The target is glutathione transferase.

Target sequence: MTIVVHHLENSRSQRILWLLEELGLPYEIKRYERNPKTQKAPDSLKAIHPLGKSPMIEDDGEVIIETAVIAEYLVEKAGGKLGAPADKKGARLYNQFLHFAEGSMMPPLYGLLVVGRLGLLGLPARKPVGQMVTDLLVWLESELTNRDYFAGDQLTAADIMMSFPLEACQSRAGLDQRYPNLMAYLERIHARPQYQTALEKGGPYAYA

Starting minibinder sequence: DTFTDQDEERLEDLLIEYEAKRDNVRNKAFRGAGPVTKKDWDDYIEISRKMLELFGKFLRYYKSQD

Here is the predicted structure of the unmutated complex.
């Protein structure tokens, strides 16, 4: 059975396409488009899983959800490729950043999205919520002082997970040349042929 | 405080309605689309209050996770 990715355009599921390209696993894409007026995910995703959220994959008759869980499932299916480094520190960093993306970065980024959509009504929250993201970026910048990837010298699934929130920070949270290590990092991952192939296959993606 | 999946969906729906009510008032007040009525203001104030309440719930929930 071939892996099926239920891929929502312009979403965090783009990372799963990139991971599959890096792993060299065969897969098929079922594409879903956002409502053009509301930008909401289509209700047809609820036919796949009752929560109707992207990303979702199907493999061997099972639907698998939660981006980090999907990433670990695919790493295991590929024999551990792009998995945790063998050393204790690298393995801890891998697990930290595998979960940091969704657990620590995405909430304040969503808060900034809401602040922006509120316009004037959101102005009192703009600075405090923005500072939450700034604090994360300052720390992440320092983490890449002496290593090229979040878990060490090589790309891992932790970097797959971290790509989307960092790309979102570049778009809406002030990630720019004030953070040279993070900017160089994004340039490195975006230059990978596998990343570019995933962009071609995934359709519209505003964060690249 | 709790912030459920239902709260998140409600927040998105409220944002859409908020933007529509805000744009209605803004277009009338600043772009000549007609006079802003009391109902226009009341609708905008009401949806703004709902938005602040639900977004405040989100921010309290996020801070409680730290």
């Amino acid at each position: 059975m071939t892996i099926v990715v239920h891929h929502l355009e312009n979403s965090r599921s783009q990372r799963i396409l990139w991971l599959l390209e890096e792993l060299g696993l065969p897969y098929e894409i079922k594409r879903y488009e956002r409502n053009p007026k509301t930008q909401k995910a289509p209700d047809s995703l609820k036919a796949i899983h009752p929560l109707g959220k992207s990303p979702m994959i199907e493999d061997d008759g099972e639907v698998i959800i939660e981006t980090a869980v999907i990433a670990e499932y695919l790493v295991e299916k590929a024999g551990g490729k792009l998995g945790a480094p063998a050393d204790k520190k690298g393995a801890r960093l891998y697990n930290q950043f595998l979960h940091f993306a969704e657990g620590s970065m995405m909430p304040p980024l969503y808060g900034l999205l809401v602040v922006g959509r509120l316009g004037l009504l959101g102005l009192p929250a703009r600075k405090p919520v923005g500072q939450m993201v700034t604090d994360l970026l300052v720390w992440l910048e320092s983490e890449l002082t002496n290593r090229d990837y979040f878990a060490g010298d090589q790309l891992t699934a932790a970097d797959i997970m971290m790509s989307f929130p960092l790309e979102a920070c570049q778009s809406r949270a002030g990630l720019d040349q004030r953070y040279p290590n993070l900017m160089a990092y994004l340039e490195r991952i975006h230059a990978r042929p596998q990343y570019q192939t995933a962009l071609e296959k995934g359709g519209p993606y505003a964060y690249a | 405080d709790t912030f459920t999946d239902q709260d998140e969906e409600r927040l998105e729906d409220l944002l859409i309605e908020y933007e529509a009510k805000r744009d209605n008032v803004r277009n009338k007040a600043f772009r000549g689309a007609g006079p802003v009525t009391k109902k226009d203001w009341d609708d905008y104030i009401e949806i703004s209050r709902k938005m602040l309440e639900l977004f405040g719930k989100f921010l309290r929930y996020y801070k409680s996770q730290d």

All structures and outcomes here are computed rather than measured, with each effect judged by comparing predicted interfaces.

## Glu12 and Ile16

The first variant puts aspartate in place of both Glu12 and Ile16 in the binder's first helix. Glu12 hydrogen-bonds to the target's Tyr110 and forms a salt bridge with its Arg117, while Ile16 rests against target Thr38 and Lys40. Given these edits, the variant is expected to bind about as well as the starting design, which remains the reference, the design to beat.

Asp12 keeps the hydrogen bond but loses the salt bridge, and binder Asp5 loses its own to target Lys53. Asp16 now pairs with target Lys40 and Arg117, which may compensate.

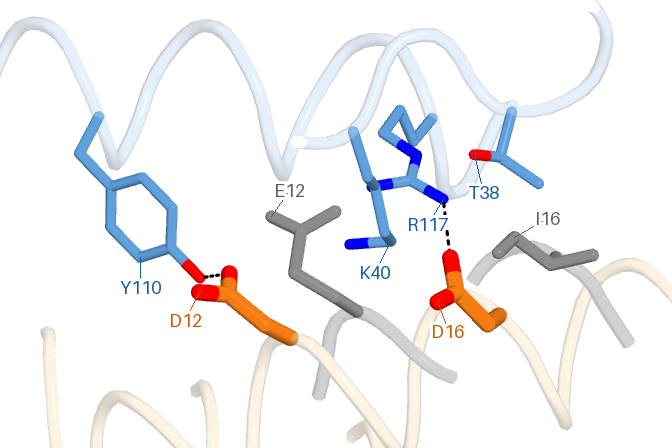
Aspartate in place of Glu12 and Ile16, with old side chains gray, new ones orange, and target Thr38, Lys40, Tyr110 and Arg117 blue. Throughout, dashed lines are the polar contacts of just the one model drawn; only those that persist from model to model count as bonds in the text.

## Ser48

Aspartate goes in place of Ser48, a second-helix residue that grazes target Leu121. Compared with the reference, this produces far looser predicted binding. No reliable bound arrangement emerges, but a charge beside a greasy leucine is plausibly costly.

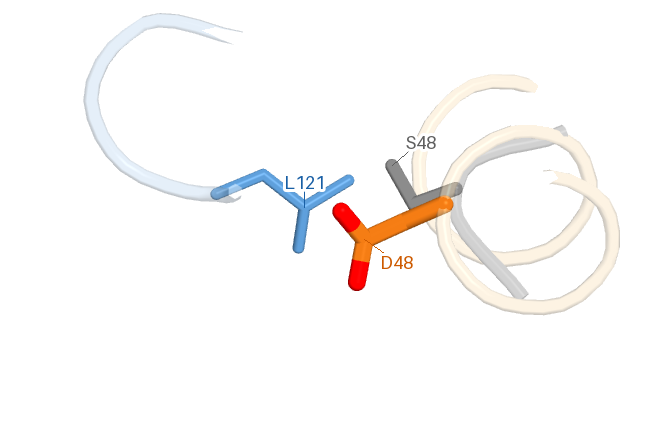
Aspartate in place of Ser48, overlaid on the reference pose near target Leu121.

## Tyr18

Phenylalanine goes in place of Tyr18, which reaches from the first helix to touch target Leu118 and Leu121 and hydrogen-bond to the Leu118 backbone. The edit probably leaves the binder holding less tightly, according to the prediction. Its placement is uncertain, but only a hydroxyl has been removed, suggesting that the hydrogen bond matters.

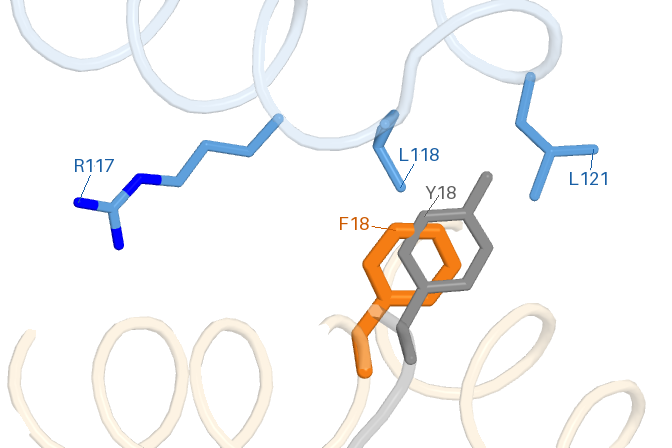
Phenylalanine in place of Tyr18, with target Arg117, Leu118 and Leu121.

## Glu19

Next comes tyrosine in place of Glu19, a first-helix residue that lies against target Arg117 and pairs with its charge. Grafting this edit onto the reference greatly loosens its modelled grip. The complex is poorly defined, perhaps because a bulky, neutral ring cannot replace the salt bridge.

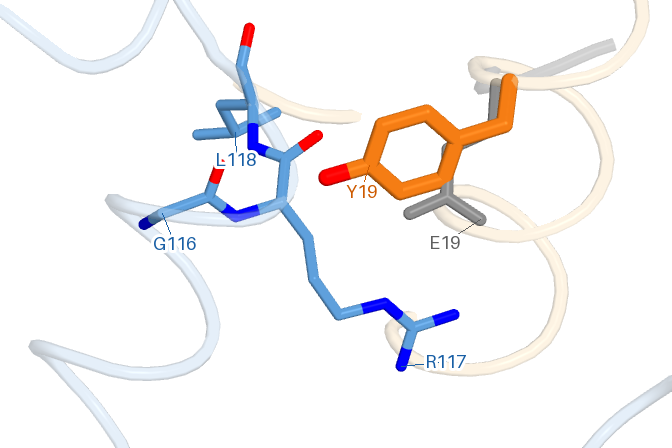
Tyrosine in place of Glu19, overlaid on the reference pose near target Gly116, Arg117 and Leu118.

## Leu15

Glutamate goes in place of Leu15, which nestles against target Val114 and Arg117 from the first helix. With this edit, the variant is expected to fall far short of the reference in binding. It finds no dependable fit. Even with an arginine nearby, burying a carboxylate against valine likely costs too much.

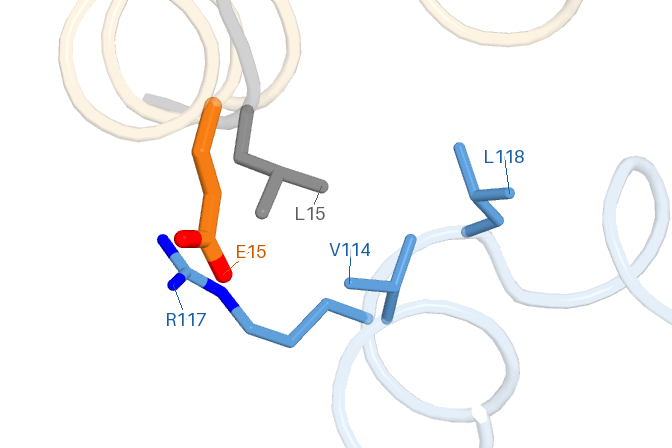
Glutamate in place of Leu15, overlaid on the reference pose near target Val114, Arg117 and Leu118.

## Phe55 and Phe58

The second helix takes tyrosine in place of Phe55 and valine in place of Phe58. Phe55 covers target Gly111, Val114, Val115 and Leu118, and Phe58 covers target Pro107, Tyr110 and Gly111. Together, the edits produce much looser computed binding than the reference, with no trustworthy contacts to inspect. A buried hydroxyl, the gap left by a lost ring, or both could be responsible.

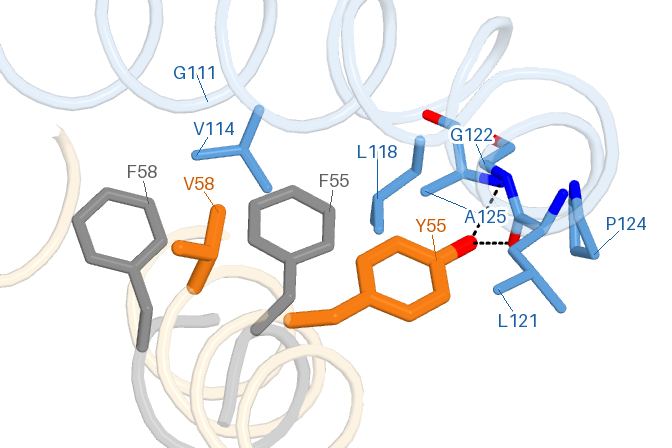
Tyrosine in place of Phe55 and valine in place of Phe58, with target residues including Gly111, Val114, Leu118 and Ala125.

## Leu15 again

This time aspartate goes in place of Leu15, the binder's contact with target Val114 and Arg117. The prediction is that this leaves the binder attached far less tightly. Its position is unresolved, as with glutamate, suggesting that this spot needs nonpolar packing that neither acid supplies.

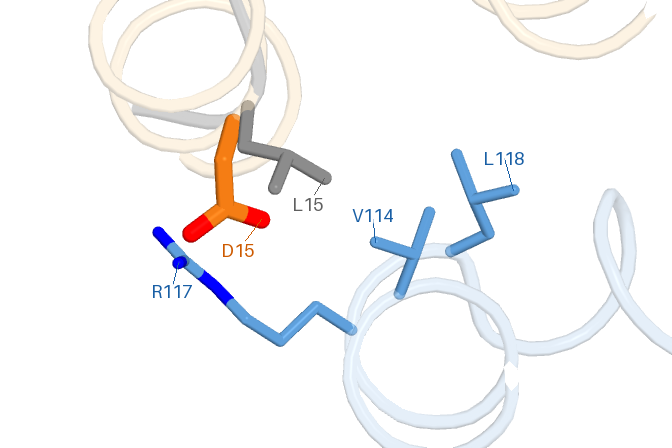
Aspartate in place of Leu15, overlaid on the reference pose near target Val114, Arg117 and Leu118.

## Asp13 and Lys38

This variant has glutamate in place of both Asp13 and Lys38. Asp13, in the first helix, forms a salt bridge with target Lys40, while Lys38, in the second, makes no consistent target contact. Adding the pair to the reference loosens its predicted grip. The bound geometry is uncertain, and the contacts do not explain the loss or single out either edit.

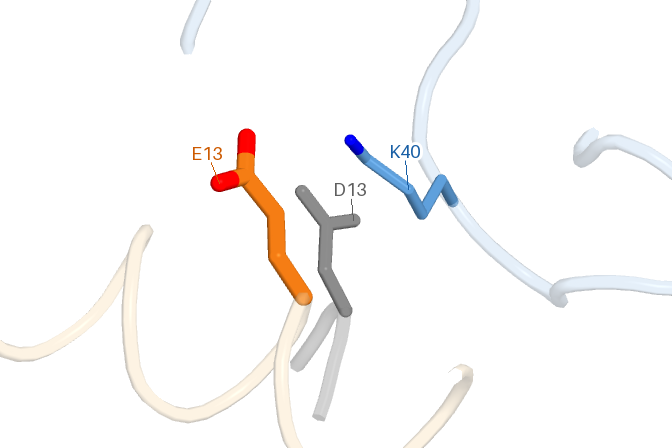
Glutamate in place of Asp13, with target Lys40.

## Tyr18 and Ser48

Asparagine in place of Tyr18 accompanies phenylalanine in place of Ser48. Both old residues border target Leu121, and the tyrosine also holds target Leu118. Given both edits, binding is expected to fall well below the reference, and no clear docking emerges. Lost packing at one site or crowding at the other could explain it.

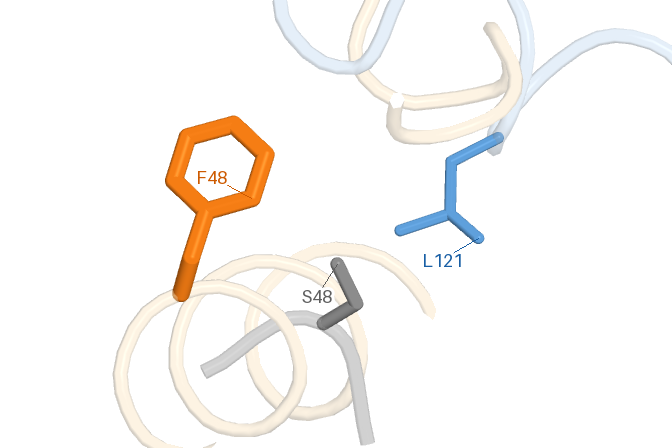
Phenylalanine in place of Ser48, overlaid on the reference pose near target Leu121.

## Tyr18 again

Valine goes in place of Tyr18, whose ring lies on target Leu118 and Leu121. Relative to the reference, this produces far weaker modelled binding and no settled placement. The drop exceeds phenylalanine's, probably because valine gives up the ring as well as the backbone hydrogen bond.

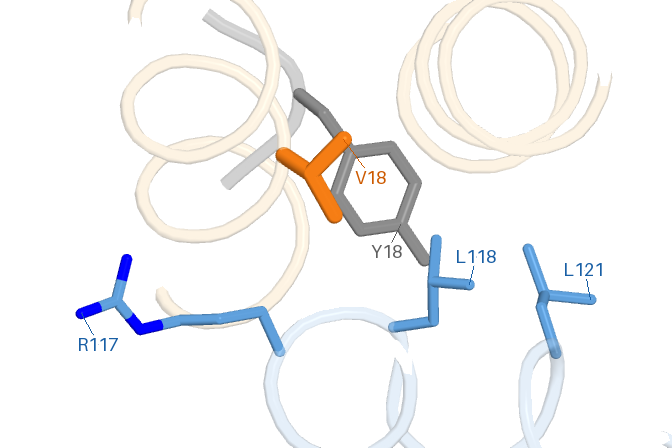
Valine in place of Tyr18, with target Arg117, Leu118 and Leu121.

## Glu8

Tryptophan goes in place of Glu8, a first-helix residue that only brushes target Lys53 and Tyr110. By prediction, the edit leaves the binder holding much less tightly, with no convincing complex. A light contact need not mean spare room: the large ring may not fit, or the negative charge may be missed.

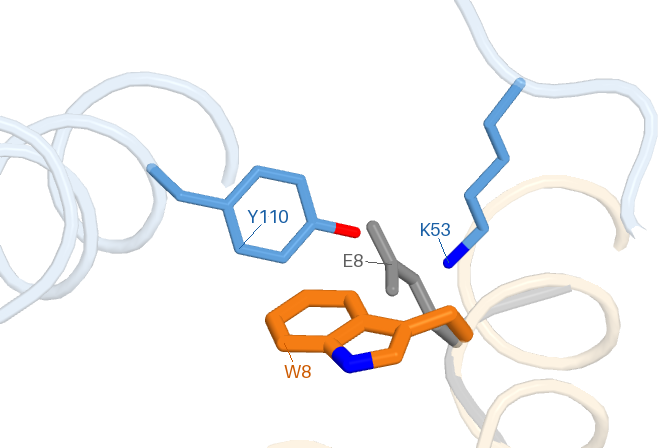
Tryptophan in place of Glu8, overlaid on the reference pose near target Lys53 and Tyr110.

## Asp5

Early in the first helix, tyrosine goes in place of Asp5, the salt-bridge partner of target Lys53. Grafting it onto the reference improves the predicted grip, and this variant becomes the reference.

Tyr5 lies against target Leu51 and Lys53. Elsewhere, binder Tyr62 gains a hydrogen bond to the backbone of target Ser104, and binder Glu12 trades its polar links with target Tyr110 and Arg117 for contact with Lys40. Laying a ring against leucine and lysine's hydrocarbon stem may outweigh the lost charge pairs.

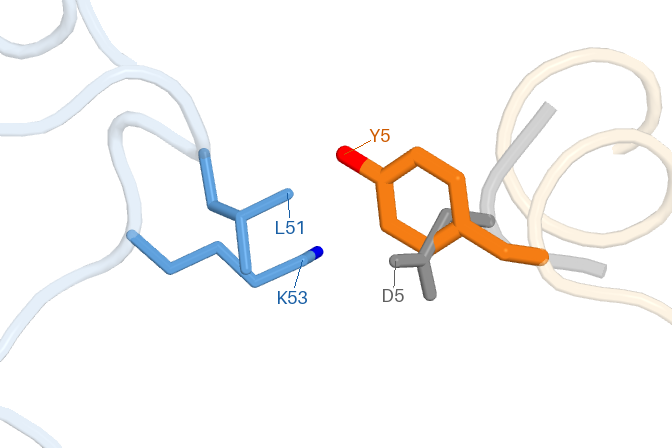
Tyrosine in place of Asp5, with target Leu51 and Lys53.

## Ile16 and Tyr18

With Tyr5 retained, aspartate goes in place of Ile16 and phenylalanine in place of Tyr18. The isoleucine touches target Thr38 and Lys40, and the replaced tyrosine touches target Leu118 and Leu121. Given these edits, the variant is expected to fall short of the reference in binding.

Asp16 forms salt bridges with target Lys40 and Arg117, and binder Glu12 leaves Lys40 to regain its hydrogen bond to target Tyr110. Phe18 keeps both leucine contacts but lacks the backbone hydrogen bond. That is a likely contributor, since the same edit also hurts alone.

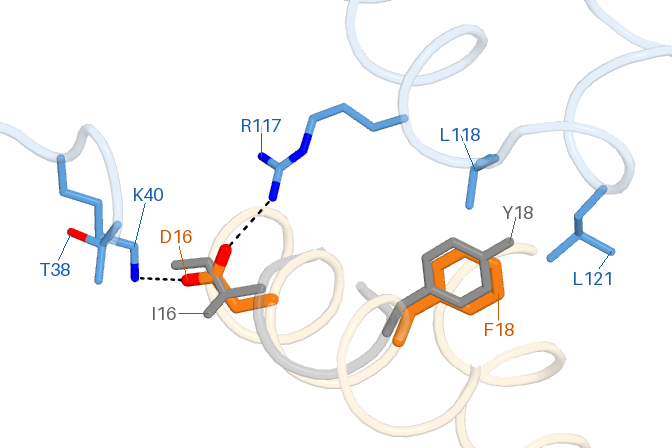
Aspartate in place of Ile16 and phenylalanine in place of Tyr18, with target Thr38, Lys40, Arg117, Leu118 and Leu121.

## Ser48 again

Tryptophan goes in place of Ser48, which just reaches target Leu121. Compared with the reference, this produces far looser computed binding and no well-defined complex. Since aspartate also fares badly here, the site may tolerate neither bulk nor negative charge.

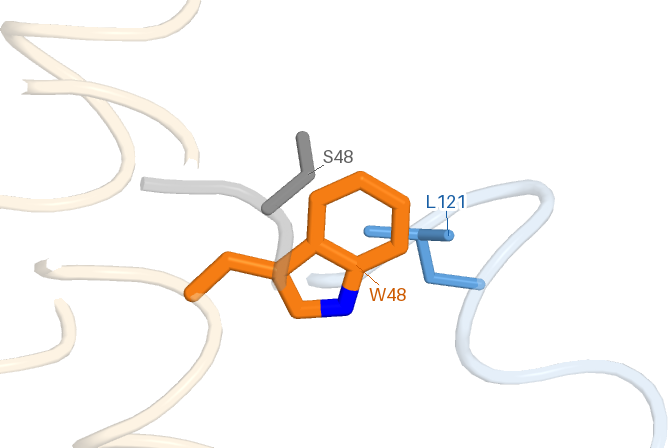
Tryptophan in place of Ser48, with target Leu121.

## Tyr62

Late in the second helix, leucine goes in place of Tyr62, which touches target Pro107, Pro108 and Met132 and hydrogen-bonds to the Ser104 backbone. The edit is predicted to leave the binder holding far more tightly, and it joins Tyr5 in the reference.

Leu62 loses the hydrogen bond but keeps the nonpolar contacts and adds target Val129, while binder Leu59 now meets target Ala125. The smaller side chain may let the helix settle more snugly onto this hydrophobic patch.

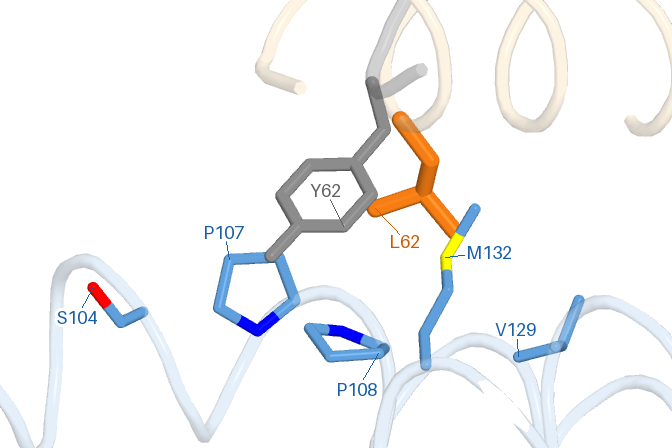
Leucine in place of Tyr62, with target Ser104, Pro107, Pro108, Val129 and Met132.

## Met51 and Asp66

Threonine in place of Met51 comes with glutamine in place of Asp66. Met51, in the second helix, leans on target Leu118, and Asp66, in the binder's tail, skims target Met132. Grafting both onto the reference improves its modelled grip, so both are kept.

Thr51 makes only glancing contact with Leu118, whereas Gln66 rests against Met132. A longer, neutral side chain may suit that methionine, but neither edit is tested alone.

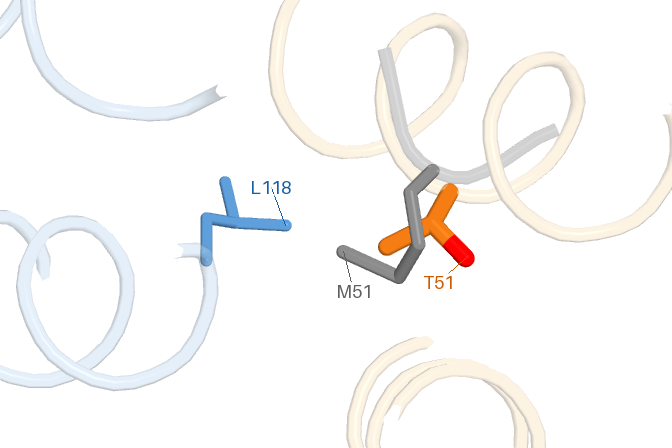
Threonine in place of Met51, with target Leu118.

## What the target wants

The best design overall carries Tyr5, Thr51, Leu62 and Gln66, and is predicted to bind far better than the start.

Its sequence: DTFTYQDEERLEDLLIEYEAKRDNVRNKAFRGAGPVTKKDWDDYIEISRKTLELFGKFLRYLKSQQ

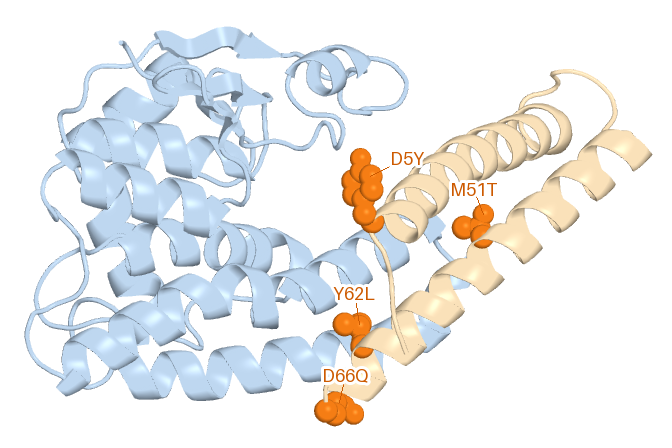
The whole complex, with the target pale blue, the binder pale orange and side chains that differ from the start as orange spheres.

The predictions favor a hydrophobic core against the target stretch from Tyr110 to Leu121. On the binder, that means leucine at 15, tyrosine at 18 for both its ring and its hydroxyl, and the phenylalanines at 55 and 58, which are tested only together. At the flanks, they favor tyrosine at 5 against target Leu51 and Lys53, and a compact leucine at 62 against target Pro107, Pro108, Val129 and Met132.

Around that core, the favored design pairs binder Glu12 and Glu19 with target Arg117, Asp13 with target Lys40, and Glu9 with target Lys46. The predictions argue against acids at binder position 15, large rings at 8 or 19, and bulk or negative charge at 48, where a small serine remains the best of the residues tried.